# Design review: a nanobody against a HicB-like antitoxin

The starting design is a 117-residue nanobody that sits across a helix of its target, a HicB-like antitoxin domain-containing protein from Vagococcus.

Target: MVVEYVALFKKKEDQYIVSFPDIPDPTTEGESLESAKLNAIECLKFSLSSEKKLPKSSEMDTLEGKYHQYILSLIQVEL

Starting nanobody: QVQLQESGGGLVEAGGSLRLSCLGSGLIFSIYLMGWFRQAPGKEREFVASIKSSDGSTNYADSVKGRFTISRDNAKNTVYLQMSSLKPEDTAVYYCAGAPRGRPMVWGQGTQVTVSS

Predicted complex (target, then binder):
Amino acid sequence: MVVEYVALFKKKEDQYIVSFPDIPDPTTEGESLESAKLNAIECLKFSLSSEKKLPKSSEMDTLEGKYHQYILSLIQVEL
Amino acid sequence: QVQLQESGGGLVEAGGSLRLSCLGSGLIFSIYLMGWFRQAPGKEREFVASIKSSDGSTNYADSVKGRFTISRDNAKNTVYLQMSSLKPEDTAVYYCAGAPRGRPMVWGQGTQVTVSS
């Protein structure tokens, strides 16, 4: 089963901090945008492993209007 | 700050068993989810098992269900991965992972497990 959630990327000093609006914890990070995206996949798998019911995913358009200062990417994981 | 350190890896014959340990230090009380990932040569790191702090509930990757057991000793700030019925396909570097509230995931340095046929 493939699920998808939007991740927010914010550059801070020499790394990218990654968070998911629909999943309050955990966050992750990476030294490049590419590595941060890979780490986001791991973070999502880990967080969802503790959930009995998957959180509802928000739409990209809605989040783009809310999070102007972030880079947004859709992250897909196979469960 | 949380730091994680794995131990217990090594060389084992197929069908054998190993127990991995992950010792946490620092602000360990903020960690709500602990678990294990593994990375075989030439492959991406994959989820293995997790254990939730609040109720001790566990989850496993399908490839290890029935063979691996994750457990936690809160008094020792240690999470264990008991591996049984090991296969050559289980050969990987095993990483302990922790999810603190409001902070990025933390990772251990990894411990090598090699299963010989």
């Amino acid at each position: 089963m493939v699920v998808e959630y939007v991740a927010l990327f914010k550059k801070k000093e020499d790394q990218y901090i990654v968070s998911f609006p629909d999943i309050p914890d955990p966050t992750t990070e990476g030294e490049s945008l590419e590595s941060a995206k890979l780490n986001a996949i791991e973070c999502l798998k880990f967080s969802l492993s503790s959930e009995k019911k998957l959180p509802k995913s928000s739409e990209m358009d809605t989040l783009e209007g809310k999070y102007h200062q972030y880079i947004l990417s859709l992250i897909q994981v196979e469960l | 700050q949380v730091q994680l350190q794995e131990s217990g890896g090594g060389l084992v014959e197929a069908g054998g068993s190993l127990r991995l340990s992950c010792l946490g230090s620092g602000l360990i009380f903020s960690i709500y989810l602990m678990g294990w990932f593994r990375q075989a040569p030439g492959k991406e790191r994959e989820f293995v098992a997790s254990i939730k702090s609040s109720d001790g509930s566990t989850n496993y990757a399908d490839s290890v269900k029935g063979r691996f057991t994750i457990s936690r000793d809160n008094a020792k700030n240690t999470v264990y991965l008991q591996m049984s019925s090991l296969k050559p396909e289980d050969t990987a570097v095993y990483y302990c992972a922790g999810a603190p509230r409001g902070r990025p995931m933390v990772w251990g340095q990894g411990t090598q497990v090699t299963v010989s046929s």

Numbering is sequential along each chain. The binder's Leu33, Phe37, Phe47, Ala97, Ala99 and Met105 surround target Phe46. CDR3 runs along target residues 25 to 29, CDR2 meets target Ser49 and Ser50, and framework Arg45 forms a salt bridge with target Glu42.

All structures and effects here are computed, not measured. Each mutant is built on, and compared with, the best design so far, called the incumbent.

## 1. Position 28

The first mutant has valine in place of Ile28, a CDR1 residue with no steady target contact. The predicted change in binding is essentially nil. Valine makes no steady contact either, which probably explains the tolerance. Ile28 stays.

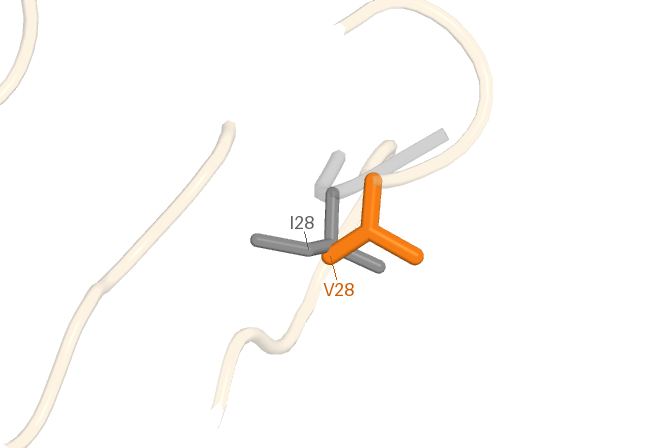
Valine in place of Ile28, with the old side chain gray, the new one orange, and no target residue (blue in other close-ups) near enough to draw. Each close-up shows one of several predicted models, with close polar atoms joined by dashes; the description keeps to bonds found in a majority of the models.

## 2. Position 98

Arginine goes in place of Gly98, which grazes target Phe46 from CDR3. The edit is a large predicted loss for binding and is dropped. No reliable pose emerges, perhaps because a long, charged side chain cannot fit here.

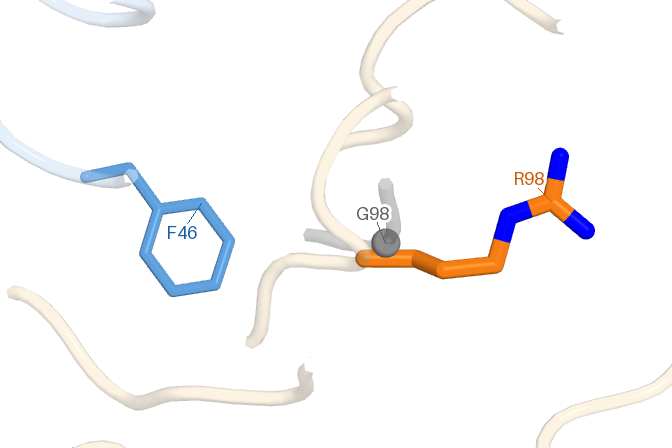
Arginine in place of Gly98, beside target Phe46.

## 3. Position 35

This mutant has aspartate in place of Gly35, a CDR1 residue that only brushes target Phe46. In this binder, the edit sharply reduces predicted binding, so glycine stays. The pose is uncertain, but burying a carboxylate against an aromatic ring would likely be costly.

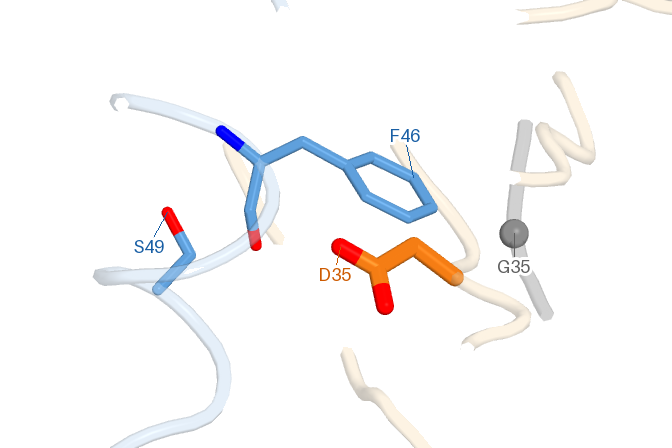
Aspartate in place of Gly35, with target Phe46 and Ser49.

## 4. Position 97

Leucine goes in place of Ala97, which packs against target Phe46. Adding it should make binding weaker, and it is not kept. Leucine still meets Phe46, but the binder loses the Arg45 salt bridge, Ala99's contact with target Pro26 and Gly102's hydrogen bond to target Asp25. The extra bulk may push the partners out of register.

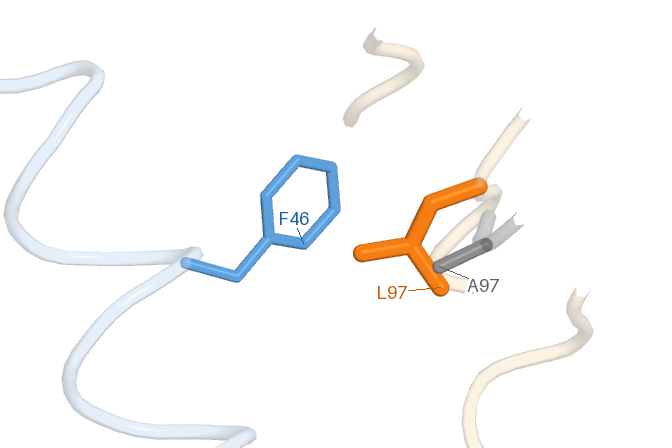
Leucine in place of Ala97, beside target Phe46.

## 5. Position 97 again

Here arginine takes the place of Ala97, against the same target ring. Engineered into the incumbent, it loosens predicted binding, so alanine stays. Arg97 packs against Phe46 and forms a salt bridge with target Glu42, but the pose shifts. Binder Lys52 gains a salt bridge to target Glu51, while Arg45 loses Glu42 and Tyr32 loses its hydrogen bond to target Asp25. Both substitutions suggest that this position has little spare room.

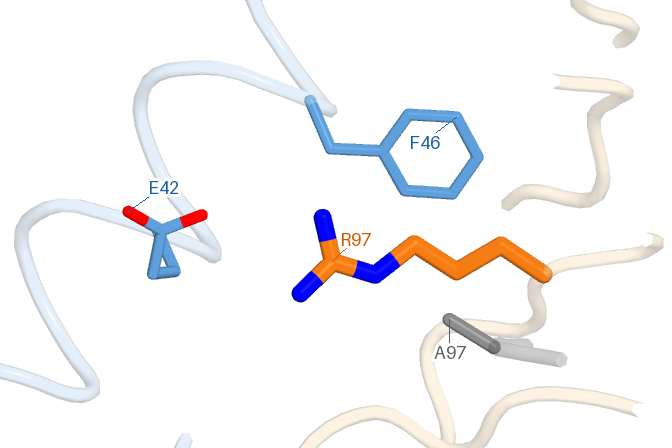
Arginine in place of Ala97, with target Glu42 and Phe46.

## 6. Positions 100 and 101

This mutant has tyrosine in place of Pro100 and histidine in place of Arg101. Both original residues lightly touch target Asp25, and the proline also grazes target Pro26. Once the edits are made, the predicted interaction is badly undermined, and both are dropped. No trustworthy pose remains. Altered loop shape or lost charge near Asp25 could be responsible.

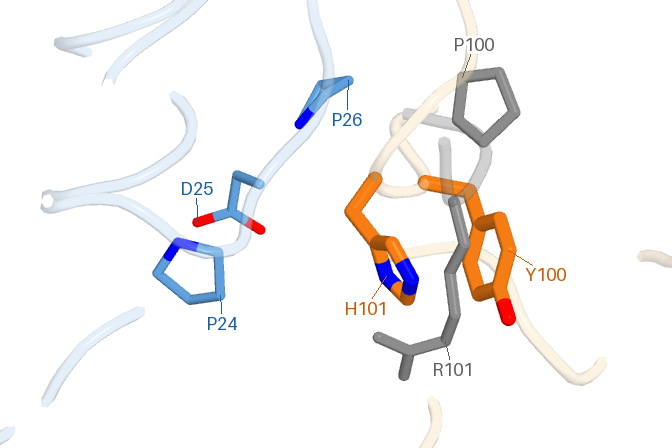
Tyrosine in place of Pro100 and histidine in place of Arg101, with target Pro24, Asp25 and Pro26.

## 7. Positions 35 and 98

Proline goes in place of Gly35 and leucine in place of Gly98, both at the edge of target Phe46. The predicted change is a steep decrease in binding, and the glycines stay. The complex has no dependable pose. The edits cannot be separated, but together with mutants 2 and 3 they suggest that the ring needs the space glycine leaves.

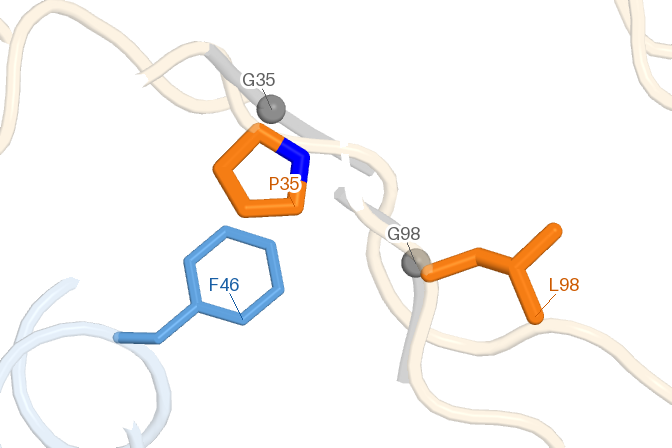
Proline in place of Gly35 and leucine in place of Gly98, laid onto the earlier pose beside target Phe46.

## 8. Position 103

Histidine goes in place of Arg103, whose backbone hydrogen-bonds to target Thr27. The edit is predicted to be about neutral for binding and is not adopted. Histidine barely reaches Thr27, so that bond and the arginine side chain seem to contribute little in this pose.

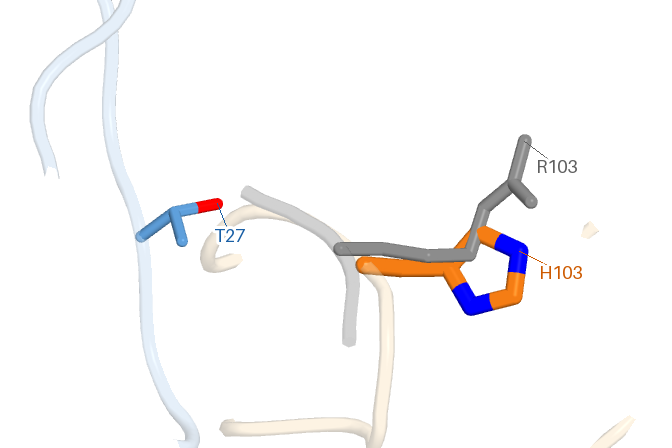
Histidine in place of Arg103, beside target Thr27.

## 9. Position 105

This mutant has serine in place of Met105, which packs against target Pro26, Cys43 and Phe46 and shares a backbone hydrogen bond with target Thr27. In this binder, serine reduces predicted binding, so methionine stays. The pose becomes uncertain. A short, polar side chain probably leaves this hydrophobic patch uncovered.

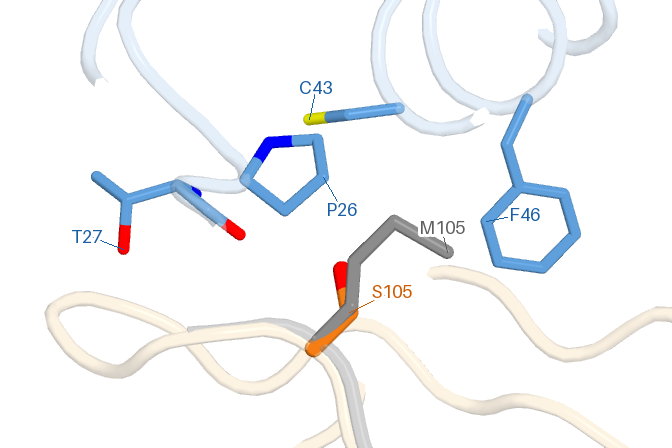
Serine in place of Met105, laid onto the earlier pose with target Pro26, Thr27, Cys43 and Phe46.

## 10. Positions 59 and 100

Histidine goes in place of Asn59, which packs against target Ser49 and hydrogen-bonds to its backbone, and leucine in place of Pro100, near target Asp25 and Pro26. Adding the pair should make binding much weaker, and neither is kept. No reliable pose shows why. Mutant 6 also removes Pro100, hinting that it shapes CDR3, though it is never changed alone.

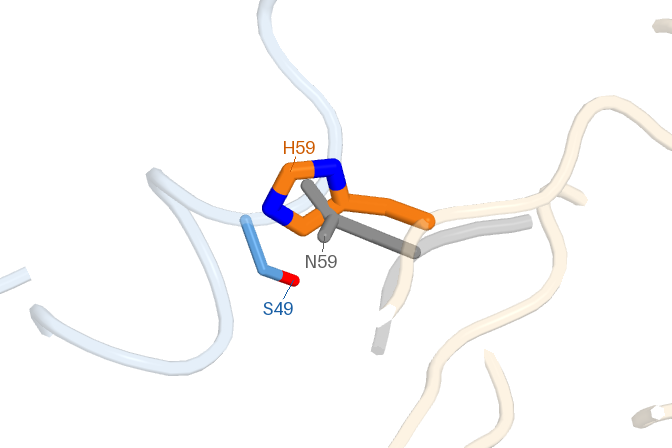
Histidine in place of Asn59, beside target Ser49.

## 11. Positions 52 and 105

This mutant has arginine in place of Lys52, which rests against target Ser50, and aspartate in place of Met105, on the hydrophobic patch. Engineered into the incumbent, the pair greatly loosens predicted binding and is discarded. There is no credible pose. A charge on that patch is the likelier cause, although the arginine may contribute.

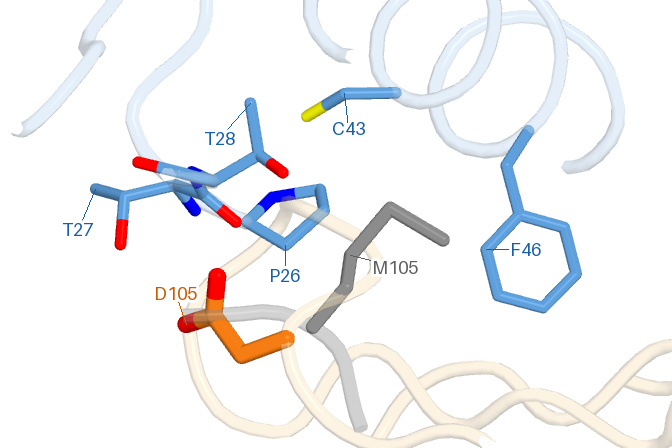
Aspartate in place of Met105, laid onto the earlier pose with target Pro26, Thr27, Thr28, Cys43 and Phe46.

## 12. Position 105 again

Alanine goes in place of Met105, over target Pro26, Cys43 and Phe46. Once this edit is made, the predicted interaction is severely undermined, so methionine stays. Again no pose is reliable. Alanine is nonpolar, so side-chain volume appears to matter here too.

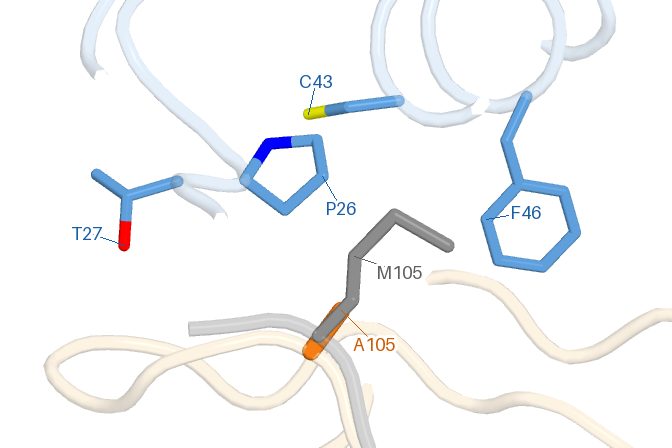
Alanine in place of Met105, laid onto the earlier pose with target Pro26, Thr27, Cys43 and Phe46.

## 13. Position 32

Phenylalanine goes in place of Tyr32, a CDR1 residue that packs against target Asp25 and hydrogen-bonds to its backbone. The predicted change is an increase in binding, and this mutant becomes the incumbent. Phe32 gives up the hydrogen bond but contacts both Asp25 and target Pro26. Nonpolar packing against proline seems worth more than the hydroxyl.

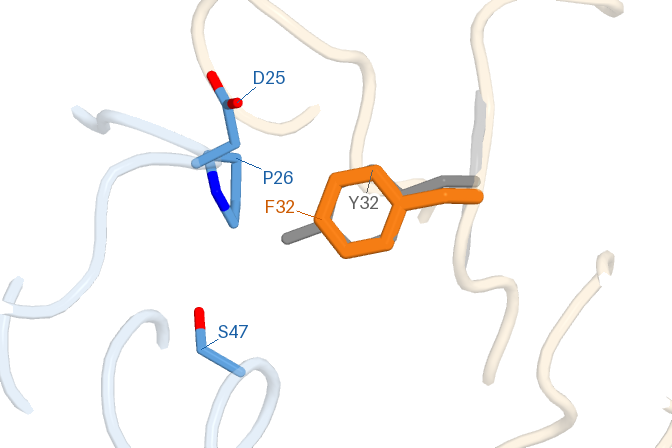
Phenylalanine in place of Tyr32, with target Asp25, Pro26 and Ser47.

## 14. Positions 99 and 105

This mutant has leucine in place of Ala99, which touches target Pro26 and Phe46, and valine in place of Met105, which covers those two and target Cys43. The pair is a predicted gain for binding, and both edits carry forward. Leu99 now packs against Cys43 and Phe46, and Val105 against target Glu42 and Phe46, while binder Phe47 and Ser50 leave the ring. Leucine may supply the bulk that position 105 gives up, but neither edit can be credited alone.

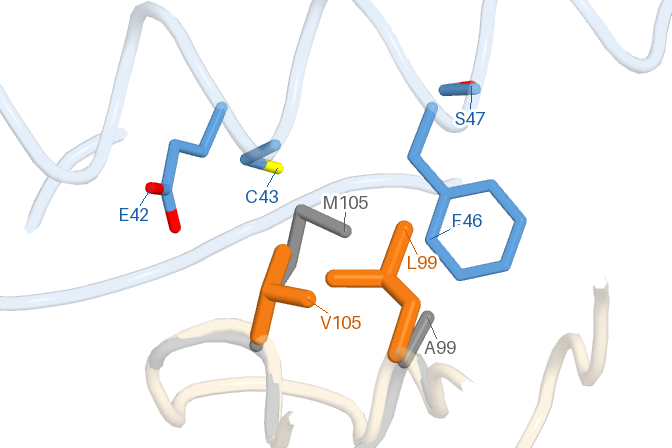
Leucine in place of Ala99 and valine in place of Met105, with the old binder laid onto the new pose near target Glu42, Cys43, Phe46 and Ser47.

## 15. Positions 29 and 54

Serine goes in place of Phe29 in CDR1 and arginine in place of Ser54 in CDR2, neither of which steadily touches the target. In this binder, the pair boosts predicted binding, giving a new incumbent. The new residues make no steady contact either. Binder Ser50 stops packing against target Ser50, and binder Glu44 comes near the like-charged target Glu78. These contacts do not explain the gain.

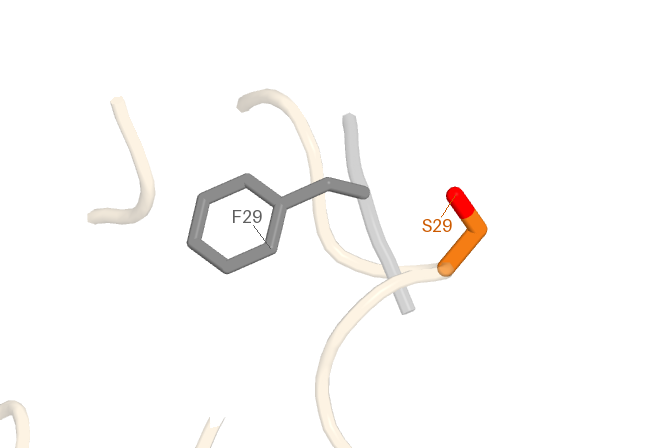
Serine in place of Phe29, with no target residue near enough to draw.

## 16. Position 50

Aspartate goes in place of binder Ser50, which now hydrogen-bonds to target Ser50. Adding it should make binding far weaker, so serine stays. Asp50 touches the target serine without that bond. Hydrogen bonds from binder Arg45 to target Lys45, and from binder Thr58 and Asn59 to target Lys52, also vanish. A partly buried charge may unseat this side of the interface.

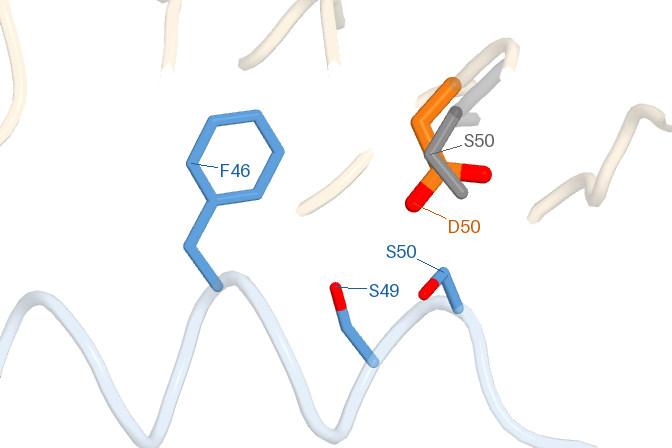
Aspartate in place of binder Ser50, with target Phe46, Ser49 and Ser50.

## 17. Positions 103 and 105

This mutant has glycine in place of Arg103 and isoleucine in place of Val105. The arginine now forms a salt bridge with target Glu29 and a backbone hydrogen bond to target Thr28, while the valine packs against target Glu42 and Phe46. Engineered into the incumbent, the pair markedly loosens predicted binding and is dropped. Ile105 keeps valine's contacts, but Gly103 only grazes target Thr27, and the bonds to target Lys45 and Lys52 disappear. The salt bridge, absent in mutant 8's incumbent, may now matter, though crowding by isoleucine is also possible.

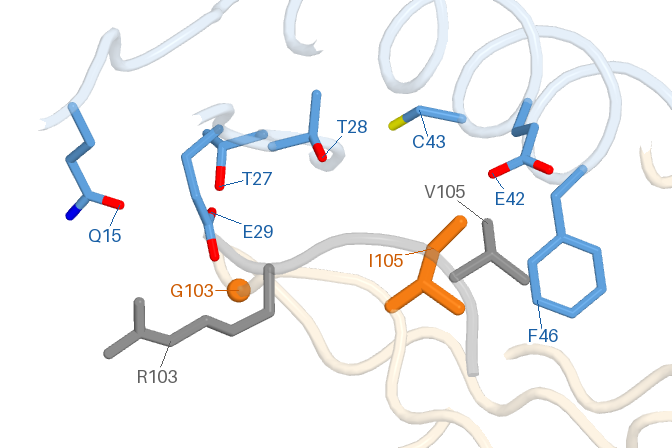
Glycine in place of Arg103 and isoleucine in place of Val105, with target residues including Thr27, Thr28, Glu29, Glu42 and Phe46.

## The best design and what the target wants

Mutant 15 is the best overall, carrying Ser29, Phe32, Arg54, Leu99 and Val105. Its interface is confidently modelled, and its predicted binding is far better than the starting design's.

Final nanobody: QVQLQESGGGLVEAGGSLRLSCLGSGLISSIFLMGWFRQAPGKEREFVASIKSRDGSTNYADSVKGRFTISRDNAKNTVYLQMSSLKPEDTAVYYCAGLPRGRPVVWGQGTQVTVSS

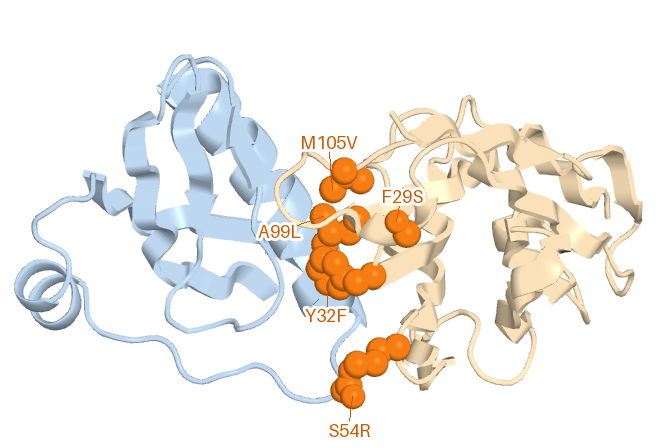
The final complex, with the target pale blue, the binder pale orange and side chains that differ from the start as orange spheres.

The predictions favor a close-fitting, nonpolar pocket around target Phe46, lined by binder Leu33, Phe37, Ala97, Leu99 and Val105, with glycines at 35 and 98. Positions 99 and 105 are best chosen together to cover Phe46 and target Cys43, while phenylalanine at 32 suits target Pro26.

At the rim, the favored design pairs binder Arg101, Arg103 and Lys52 with target Asp25, Glu29 and Glu51, respectively. Small, neutral binder Ser50 and Asn59 hydrogen-bond near the helix end, and Trp107 bonds to target Glu42, though most rim contacts are not tested singly.

The predictions argue against added bulk at 35, 97 or 98, aspartate at 35 or 50, and very small or polar residues at 105. They also counsel caution in replacing Pro100, or Arg103 once it reaches target Glu29.